The target here is a group-specific protein from Bacillota, and the binder is a small three-helix protein of 64 residues. Everything below, structures and outcomes alike, is a structure prediction model's output, and no experiment has yet tested any of it.

Target sequence: MKFYIGSGMKNSRLVQYYAGILKKNGWQQTYDWTVHVNQEVSARDICGYAEAEKQGIADSDAVILLLPAGRGSHVELGMALAWNKKIYLCTSNREDFSIENTVAFYELPQVVRLTGTADENLKRIMEG

Starting design: MTRRERNRVTLRAAHALLSEALARLKAAGLSSEESRRRFRALLEIETVVNRGLIENGDPEADRR

Modelled complex:
């Protein structure tokens, strides 16, 4: 099972935690953007990172998005939706899906919304 | 300085400290359930801080 994980820039350690457990269970990460988080980035590097992220989503069987997340992750949600990927949208805060906080695209049937702890969400993702 | 600006300054400092603590816990090893429990607890707190950064308009937190 191939996966891509997106989240906010400051959430990179949570991404690494999810990715580490999935890899220990035989899943393959298509692209790990977290390796670049602490690097200075040139204008040409930005485009290369975007292309690699886009390809990582395209190559995946499942896209996992971890809330809280910023604008880039929401673009990734859009790509995953358009390419008919399995989508797991994960949070430890159930209020992310309340009427006050939800995003219309979160509510599409294609999106599996997971509101447990990281370990509970990972169990759900690996069960299918 | 506005409340949102003050909050961003405080939360950025908190995030930096939490990030360092997480790195040190991971480097010490996560072989025991107790060590993993502490690591997971700090991950949850870092996530709450990042949520606060987004809510208070931090451009770096919101960029991705």
């Amino acid at each position: 099972m191939k996966f891509y994980i997106g989240s906010g820039m400051k959430n990179s350690r949570l991404v690494q935690y999810y990715a580490g457990i999935l890899k220990k269970n035989g899943w393959q990460q298509t692209y790990d953007w977290t390796v670049h988080v602490n690097q200075e980035v040139s204008a040409r590097d930005i485009c290369g990172y975007a292309e690699a992220e886009k390809q990582g989503i395209a190559d995946s069987d499942a896209v996992i998005l971890l809330l809280p997340a910023g604008r880039g992750s929401h673009v990734e949600l859009g790509m995953a939706l358009a390419w008919n990927k399995k989508i797991y949208l994960c949070t430890s805060n159930r209020e992310d899906f309340s009427i006050e906080n939800t995003v219309a695209f979160y509510e599409l049937p294609q999106v599996v919304r997971l509101t447990g702890t990281a370990d509970e969400n990972l169990k759900r993702i690996m069960e299918g | 300085m506005t409340r949102r600006e003050r909050n961003r300054v405080t939360l950025r400092a908190a995030h930096a400290l939490l990030s360092e603590a997480l790195a040190r816990l991971k480097a010490a090893g996560l072989s025991s359930e107790e060590s993993r429990r502490r690591f997971r607890a700090l991950l949850e707190i870092e996530t709450v801080v990042n949520r606060g950064l987004i809510e208070n308009g931090d451009p770096e937190a919101d960029r991705r």

In its predicted pose, the starting design lays its first two helices against a target helix and the loop before it, and tucks its C-terminal end into a polar pocket. On helix 1, the binder's H15 meets the target's K10, while S19 and L22 meet R13. Helix 2 carries the longest stretch of contact: F39, R40 and L43 sit around the target's Y17, with L43 also touching R13 and L14, and T47, N50, R51 and I54 run along toward P68. R40 and R51 also form salt bridges, with D119 and D96. At the C-terminal end, E60 pairs with K10, D62 pairs with R71, and R64 reaches the acidic residues E53 and E76. So the target offers a mixed surface: exposed positive charges, a few greasy patches, and a pocket lined with negative charge. Each round below tries a substitution on the current lead, which at first is this starting design.

Is D62S harmful or helpful to the complex with the target? Harmful, according to the prediction, and the starting design stays in the lead. D62 sits near the end of helix 3, where its side chain forms a salt bridge with the target's R71 and its backbone hydrogen-bonds to the same residue. With S62 the model no longer settles on a trustworthy placement, so the new contacts can't be read. A likely reason is charge: serine is small and neutral, and has nothing to offer R71 in place of the salt bridge.

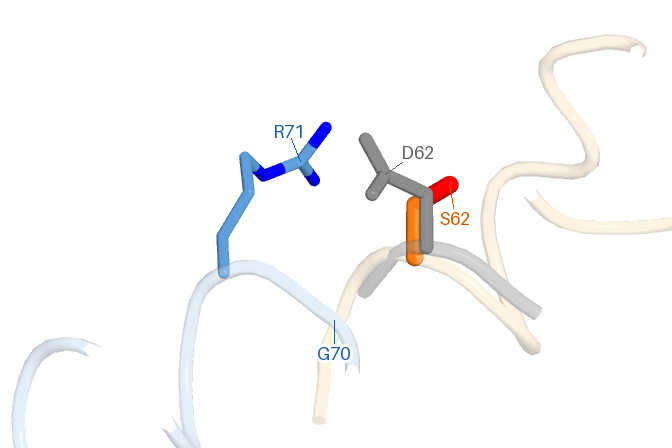
Close-up of D62S, with the old side chain in gray, the new one in orange and the target's G70 and R71 in blue. Each close-up shows one of several predicted models, with close polar atoms joined by dashes; the text counts only contacts that most of the models share.

Is binding lost with L22F? No, the model predicts that it's gained, and F22 is carried forward into the current lead. This position is on helix 1, facing the target's R13. Leucine rests against that arginine before the change and phenylalanine does so after it, so the list of contacts is the same. What differs is the side chain itself. Phenylalanine is larger, and its flat aromatic ring probably gives R13 a broader surface to lie against.

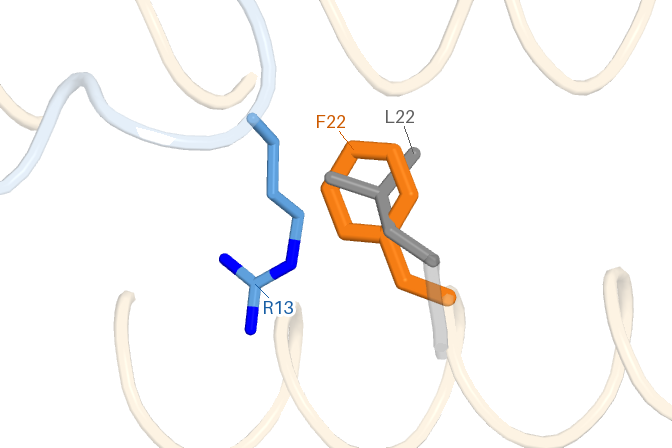
Close-up of L22F beside the target's R13.

Would the F22Y variant bind the target better or worse than the current lead? Worse, by the model's estimate, so F22 stays. Tyrosine keeps the aromatic ring and still packs against the target's R13, which means the contacts alone don't separate the two. The one chemical difference is tyrosine's hydroxyl group. It may be that this extra polar group is poorly served in a spot where the plain ring does well, but that is a guess from chemistry rather than something the pose shows.

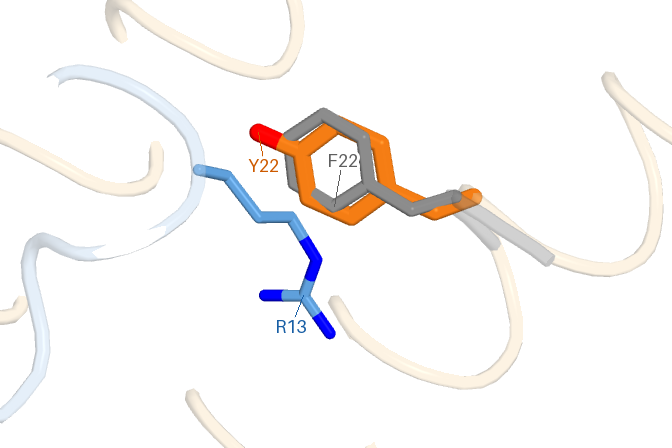
Close-up of F22Y beside the target's R13.

Does I54T damage binding to the target? It does; predicted binding suffers, and the substitution is dropped. I54 lies toward the end of helix 2, where it packs against P68 and A69 in one of the target's loops. T54 makes only slight contact with P68 and none with A69. Nearby, the binder's T47 also loses its contact with P68. Threonine is smaller and more polar than isoleucine, so it probably fills this greasy patch less well.

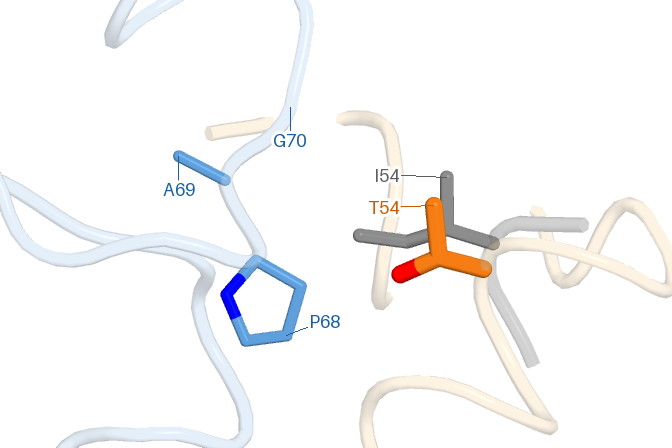
Close-up of I54T near the target's P68, A69 and G70.

Would you call N50D a gain or a loss for binding? Seemingly a loss, as the model sees it, and N50 remains. In the current lead this helix 2 residue does a good deal: its side chain hydrogen-bonds to the backbone of the target's K10 and to N11, and it packs on K10 as well. D50 still touches both residues, but neither hydrogen bond remains. A negative charge next to a lysine might sound attractive, yet here it seems not to make up for the bonds that asparagine's neutral amide provides.

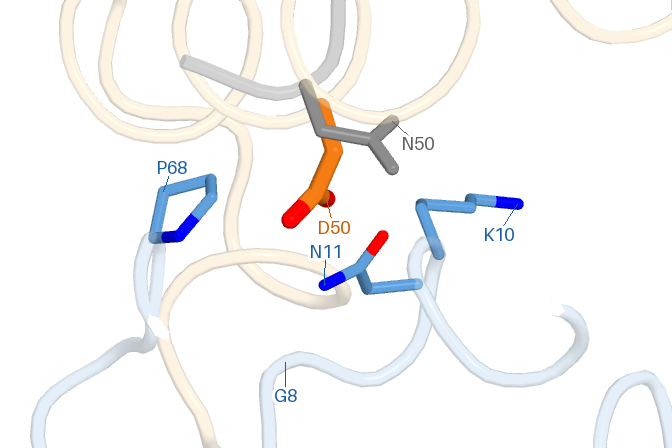
Close-up of N50D near the target's G8, K10, N11 and P68.

Is binding impaired by E46Q? Yes, impaired, in the model's prediction, and the current lead is unchanged. E46, in the middle of helix 2, forms a salt bridge with the target's R13. Glutamine is nearly the same size and shape but carries no charge, and Q46 is left with only glancing contact with K10, R13 and L14. The likely cost is the lost attraction between opposite charges.

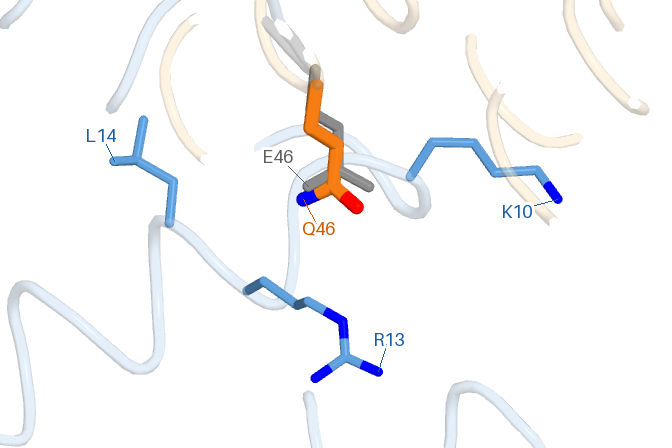
Close-up of E46Q near the target's K10, R13 and L14.

Is R64H harmful or helpful to the complex? Harmful, the model predicts, so R64 stays. This is the binder's last residue, and in the current lead it is the busiest. Its side chain forms salt bridges with the target's E53 and E76 and hydrogen bonds to Y4 and the backbone of S7, and it packs on G8, M9 and W33. Its backbone bonds with G70, G72 and S73. H64 keeps a fair share of this, including a hydrogen bond to E53, but it loses Y4, E76 and the backbone bond with G72. The binder's D62 gains a hydrogen bond to the backbone of R71, evidently not enough to compensate. Histidine is shorter than arginine and often uncharged, which probably suits an acidic pocket less well.

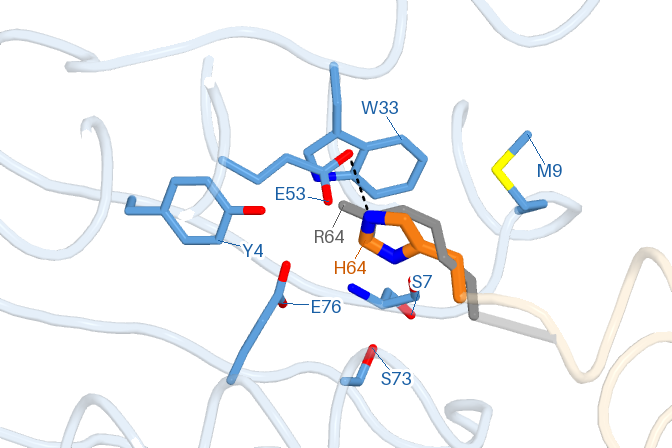
Close-up of R64H near the target's Y4, S7, M9, W33, E53, S73 and E76.

Is binding lost with D62W? Yes, predicted binding declines, and D62 is kept. This round returns to the residue that pairs with the target's R71 near the end of helix 3. Tryptophan gives up every contact with R71 and instead packs on V41, I46 and Y49, target residues that D62 doesn't touch. Next door, the binder's R63 picks up contact with M9 but loses its backbone hydrogen bond with G72. The new greasy contacts apparently don't repay the lost ones. As with serine at this position, the missing negative charge is the simplest explanation.

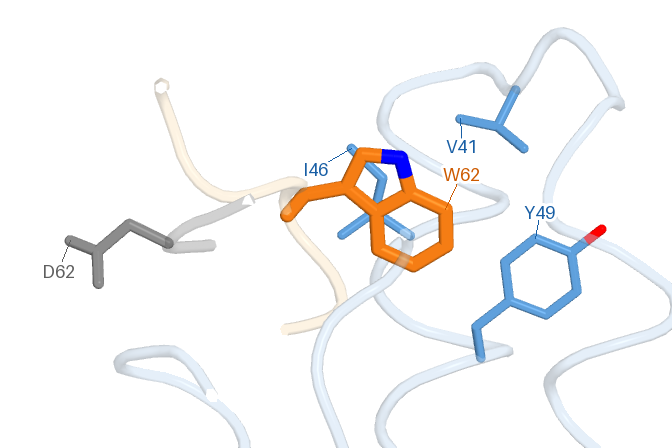
Close-up of D62W, with the old binder laid onto the new pose, near the target's V41, I46 and Y49.

Would the R64A variant bind the target better or worse than the current lead? Worse, on the model's reckoning, and R64 stays put. Alanine cuts the side chain at the binder's C-terminus down to a single methyl group. The salt bridges with E53 and E76 go, along with all the hydrogen bonds, leaving A64 with only a contact with G72. R63 again gains contact with M9 and loses its backbone bond with G72. Here the probable reason is plain: a side chain this small can neither reach into the pocket nor answer its charge.

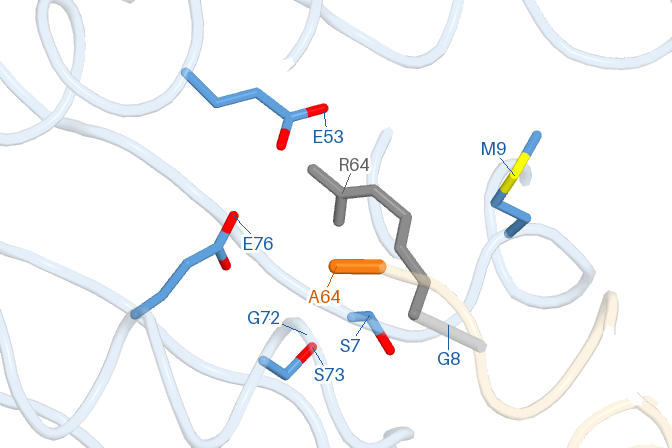
Close-up of R64A near the target's S7, G8, M9, E53, G72, S73 and E76.

Does H15F damage binding to the target? It doesn't; binding is predicted to improve, and F15 joins F22 in the current lead. H15 sits on helix 1, where it packs on the target's K10 and hydrogen-bonds to that residue's backbone. F15 keeps the packing but can't form the hydrogen bond, and the binder's N50 loses its hydrogen bond to N11 as well. On a simple count of contacts this looks like a step back. A plausible reading is that phenylalanine's greasier ring does better against the carbon chain of the lysine than histidine does, by enough to cover the losses.

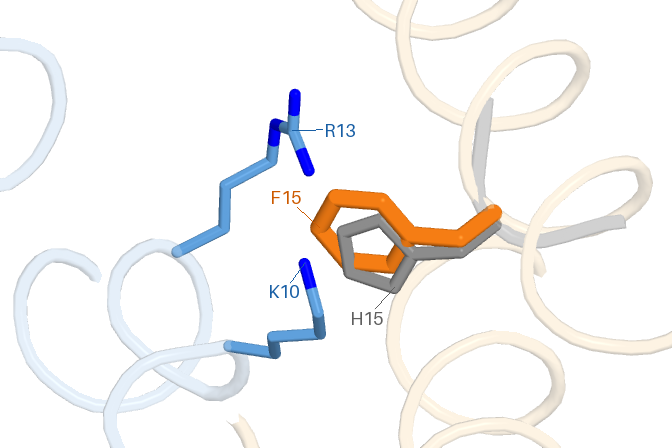
Close-up of H15F near the target's K10 and R13.

Is E60Q a gain or a loss for binding? Seemingly neither; the model calls it a wash, and without an advantage it isn't carried forward. E60, on helix 3, packs on the target's K10 and forms a salt bridge with it. Q60 still packs there and swaps the salt bridge for a hydrogen bond, while N50 regains its bond to N11. Glutamine is close to glutamate in size, and a polar partner for K10 seems to be nearly as good as a charged one at this position.

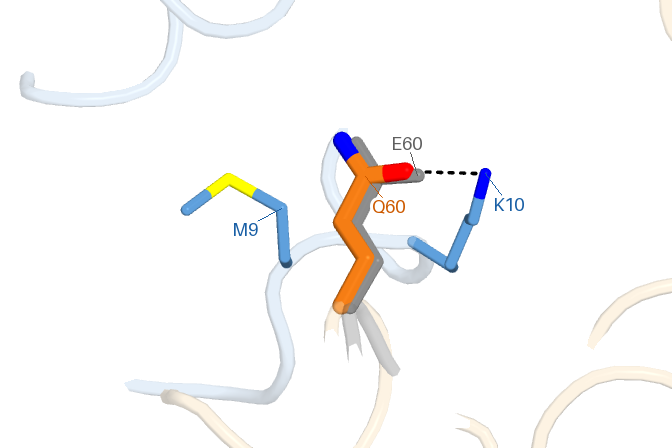
Close-up of E60Q near the target's M9 and K10.

Is binding impaired by F39L? Yes, and by a large margin in the prediction, so F39 stays. F39 is near the start of helix 2 and packs on the target's Y17. L39 touches Y17 too, but other parts of the interface shift: N50 loses its hydrogen bond to the backbone of K10, and E60 no longer packs on K10. New contacts from A61 to K10 and from R63 to M9 don't offset this. Leucine has less bulk and no aromatic ring, so it probably makes a weaker partner for a tyrosine, though the contacts don't fully account for so big a drop.

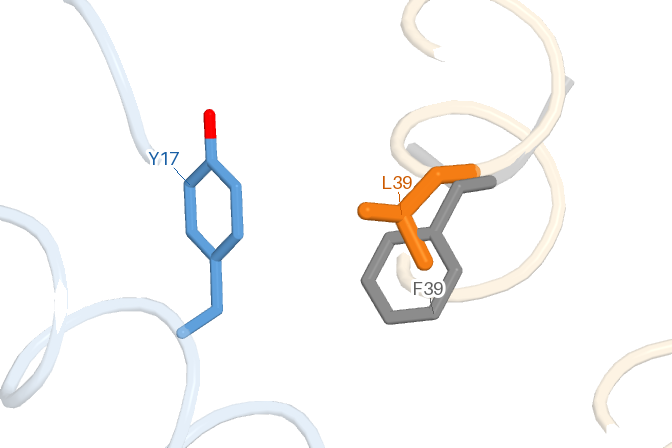
Close-up of F39L beside the target's Y17.

Is R64Q harmful or helpful to the complex? Harmful, the model predicts, and the current lead holds. Glutamine is polar like arginine but shorter and uncharged. At the binder's C-terminus, Q64 still packs on G8 and M9 and keeps backbone hydrogen bonds to G70 and S73. It loses the side-chain bonds to Y4 and S7, the contact with W33, both salt bridges and the backbone pairing with G72. N50 regains its bond to N11, but that doesn't rescue the design. Polarity without charge seems to be too little for this pocket.

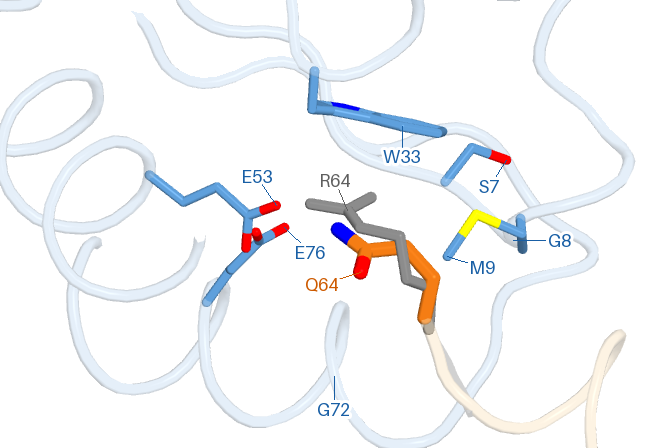
Close-up of R64Q near the target's S7, G8, M9, W33, E53, G72 and E76.

Is binding lost with R64K? No, the prediction has it preserved, at about the level of the current lead, which therefore stays as it is. K64 keeps the salt bridges with E53 and E76, the hydrogen bond to Y4, the contacts with M9 and W33, and the backbone bonds. It gives up the hydrogen bond to S7 and the contact with G8, while N50 regains its bond to N11. Lysine is long and positively charged, as arginine is, and that is probably what the two acidic residues call for.

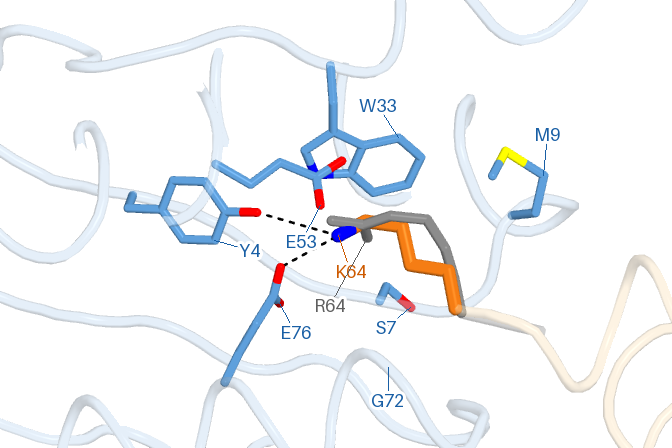
Close-up of R64K near the target's Y4, S7, M9, W33, E53, G72 and E76.

Would the L43F variant bind the target better or worse than the current lead? Worse, the model expects, so L43 remains. L43 is in helix 2, touching the target's R13, L14 and Y17. F43 touches the same three residues, but its neighbors do less: the binder's R40 no longer packs on Y17, and E46 no longer packs on R13. The larger ring may be crowding a spot that leucine already fills.

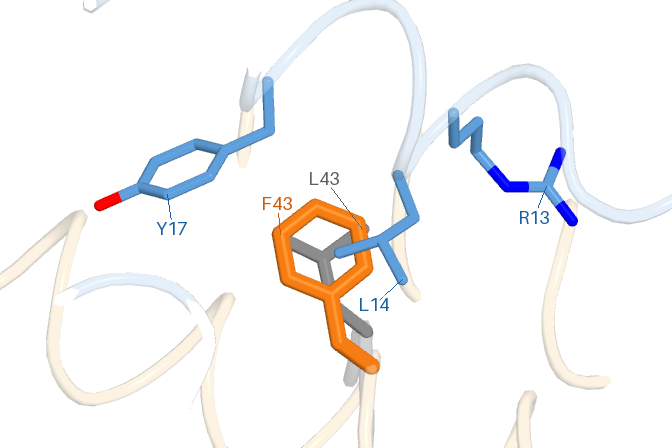
Close-up of L43F near the target's R13, L14 and Y17.

Does L17R damage binding to the target? It doesn't; the model predicts an improvement, and R17 is carried forward. This one is hard to explain. Position 17 is on helix 1, and neither the leucine nor the arginine makes a steady contact with the target. The only recorded change is that N50 regains its hydrogen bond to N11, and the same bond returned with E60Q, R64Q and R64K without lifting any of them above the lead. The contacts, then, don't account for the gain.

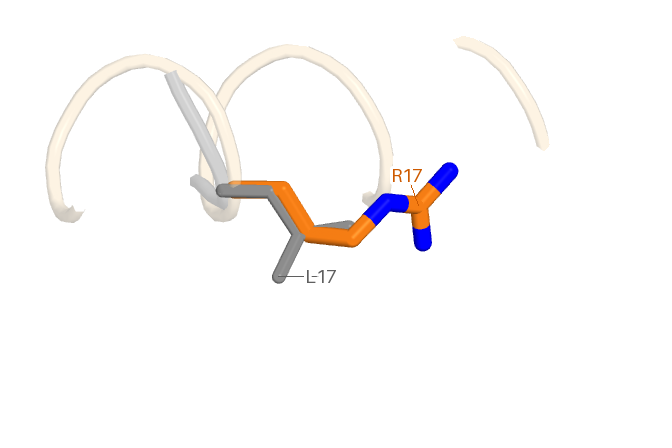
Close-up of L17R, where no target residue is close enough to be drawn.

That leaves the overall best design, which carries H15F/L17R/L22F relative to the start and is predicted to be far better than it.

Final design: MTRRERNRVTLRAAFARLSEAFARLKAAGLSSEESRRRFRALLEIETVVNRGLIENGDPEADRR

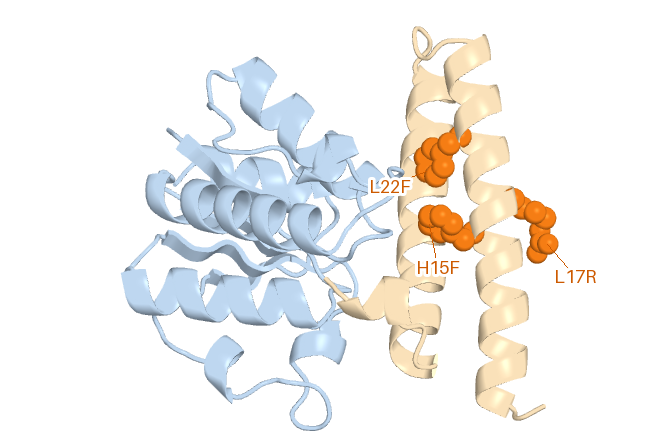
The whole final complex, with the target in pale blue, the binder in pale orange and the side chains that differ from the start shown as orange spheres.

What does this target want from a binder? The predictions favor matching its charges first. At the binder's C-terminus, position 64 needs a long, positively charged side chain to meet E53 and E76: arginine and lysine come out about level, while histidine, glutamine and alanine all fall behind. The target's own positive residues want acids in return. Aspartate at 62 faces R71, and neither serine nor tryptophan replaces it; glutamate at 46 faces R13, and glutamine falls short. Position 60, opposite K10, is more forgiving, since glutamate and glutamine do about equally well.

Between the charges, the predictions favor well-fitted greasy side chains. Phenylalanine is preferred at 22 over both leucine and tyrosine, at 15 over histidine, and at 39 over leucine, where the penalty is largest. Bigger isn't always better, though: leucine beats phenylalanine at 43. Position 54 prefers isoleucine to the smaller, more polar threonine, and position 50 favors asparagine, whose neutral amide bonds with the loop around K10 and N11, over aspartate. Arginine at 17 helps for reasons the contacts don't reveal, so it's a weaker basis for a general rule. R40 and R51 form salt bridges with D119 and D96 in the final pose, but no substitution tests them. What the predictions advise against is removing charge at 46, 62 or 64, trimming the greasy contacts at 39 and 54, and adding bulk at 43.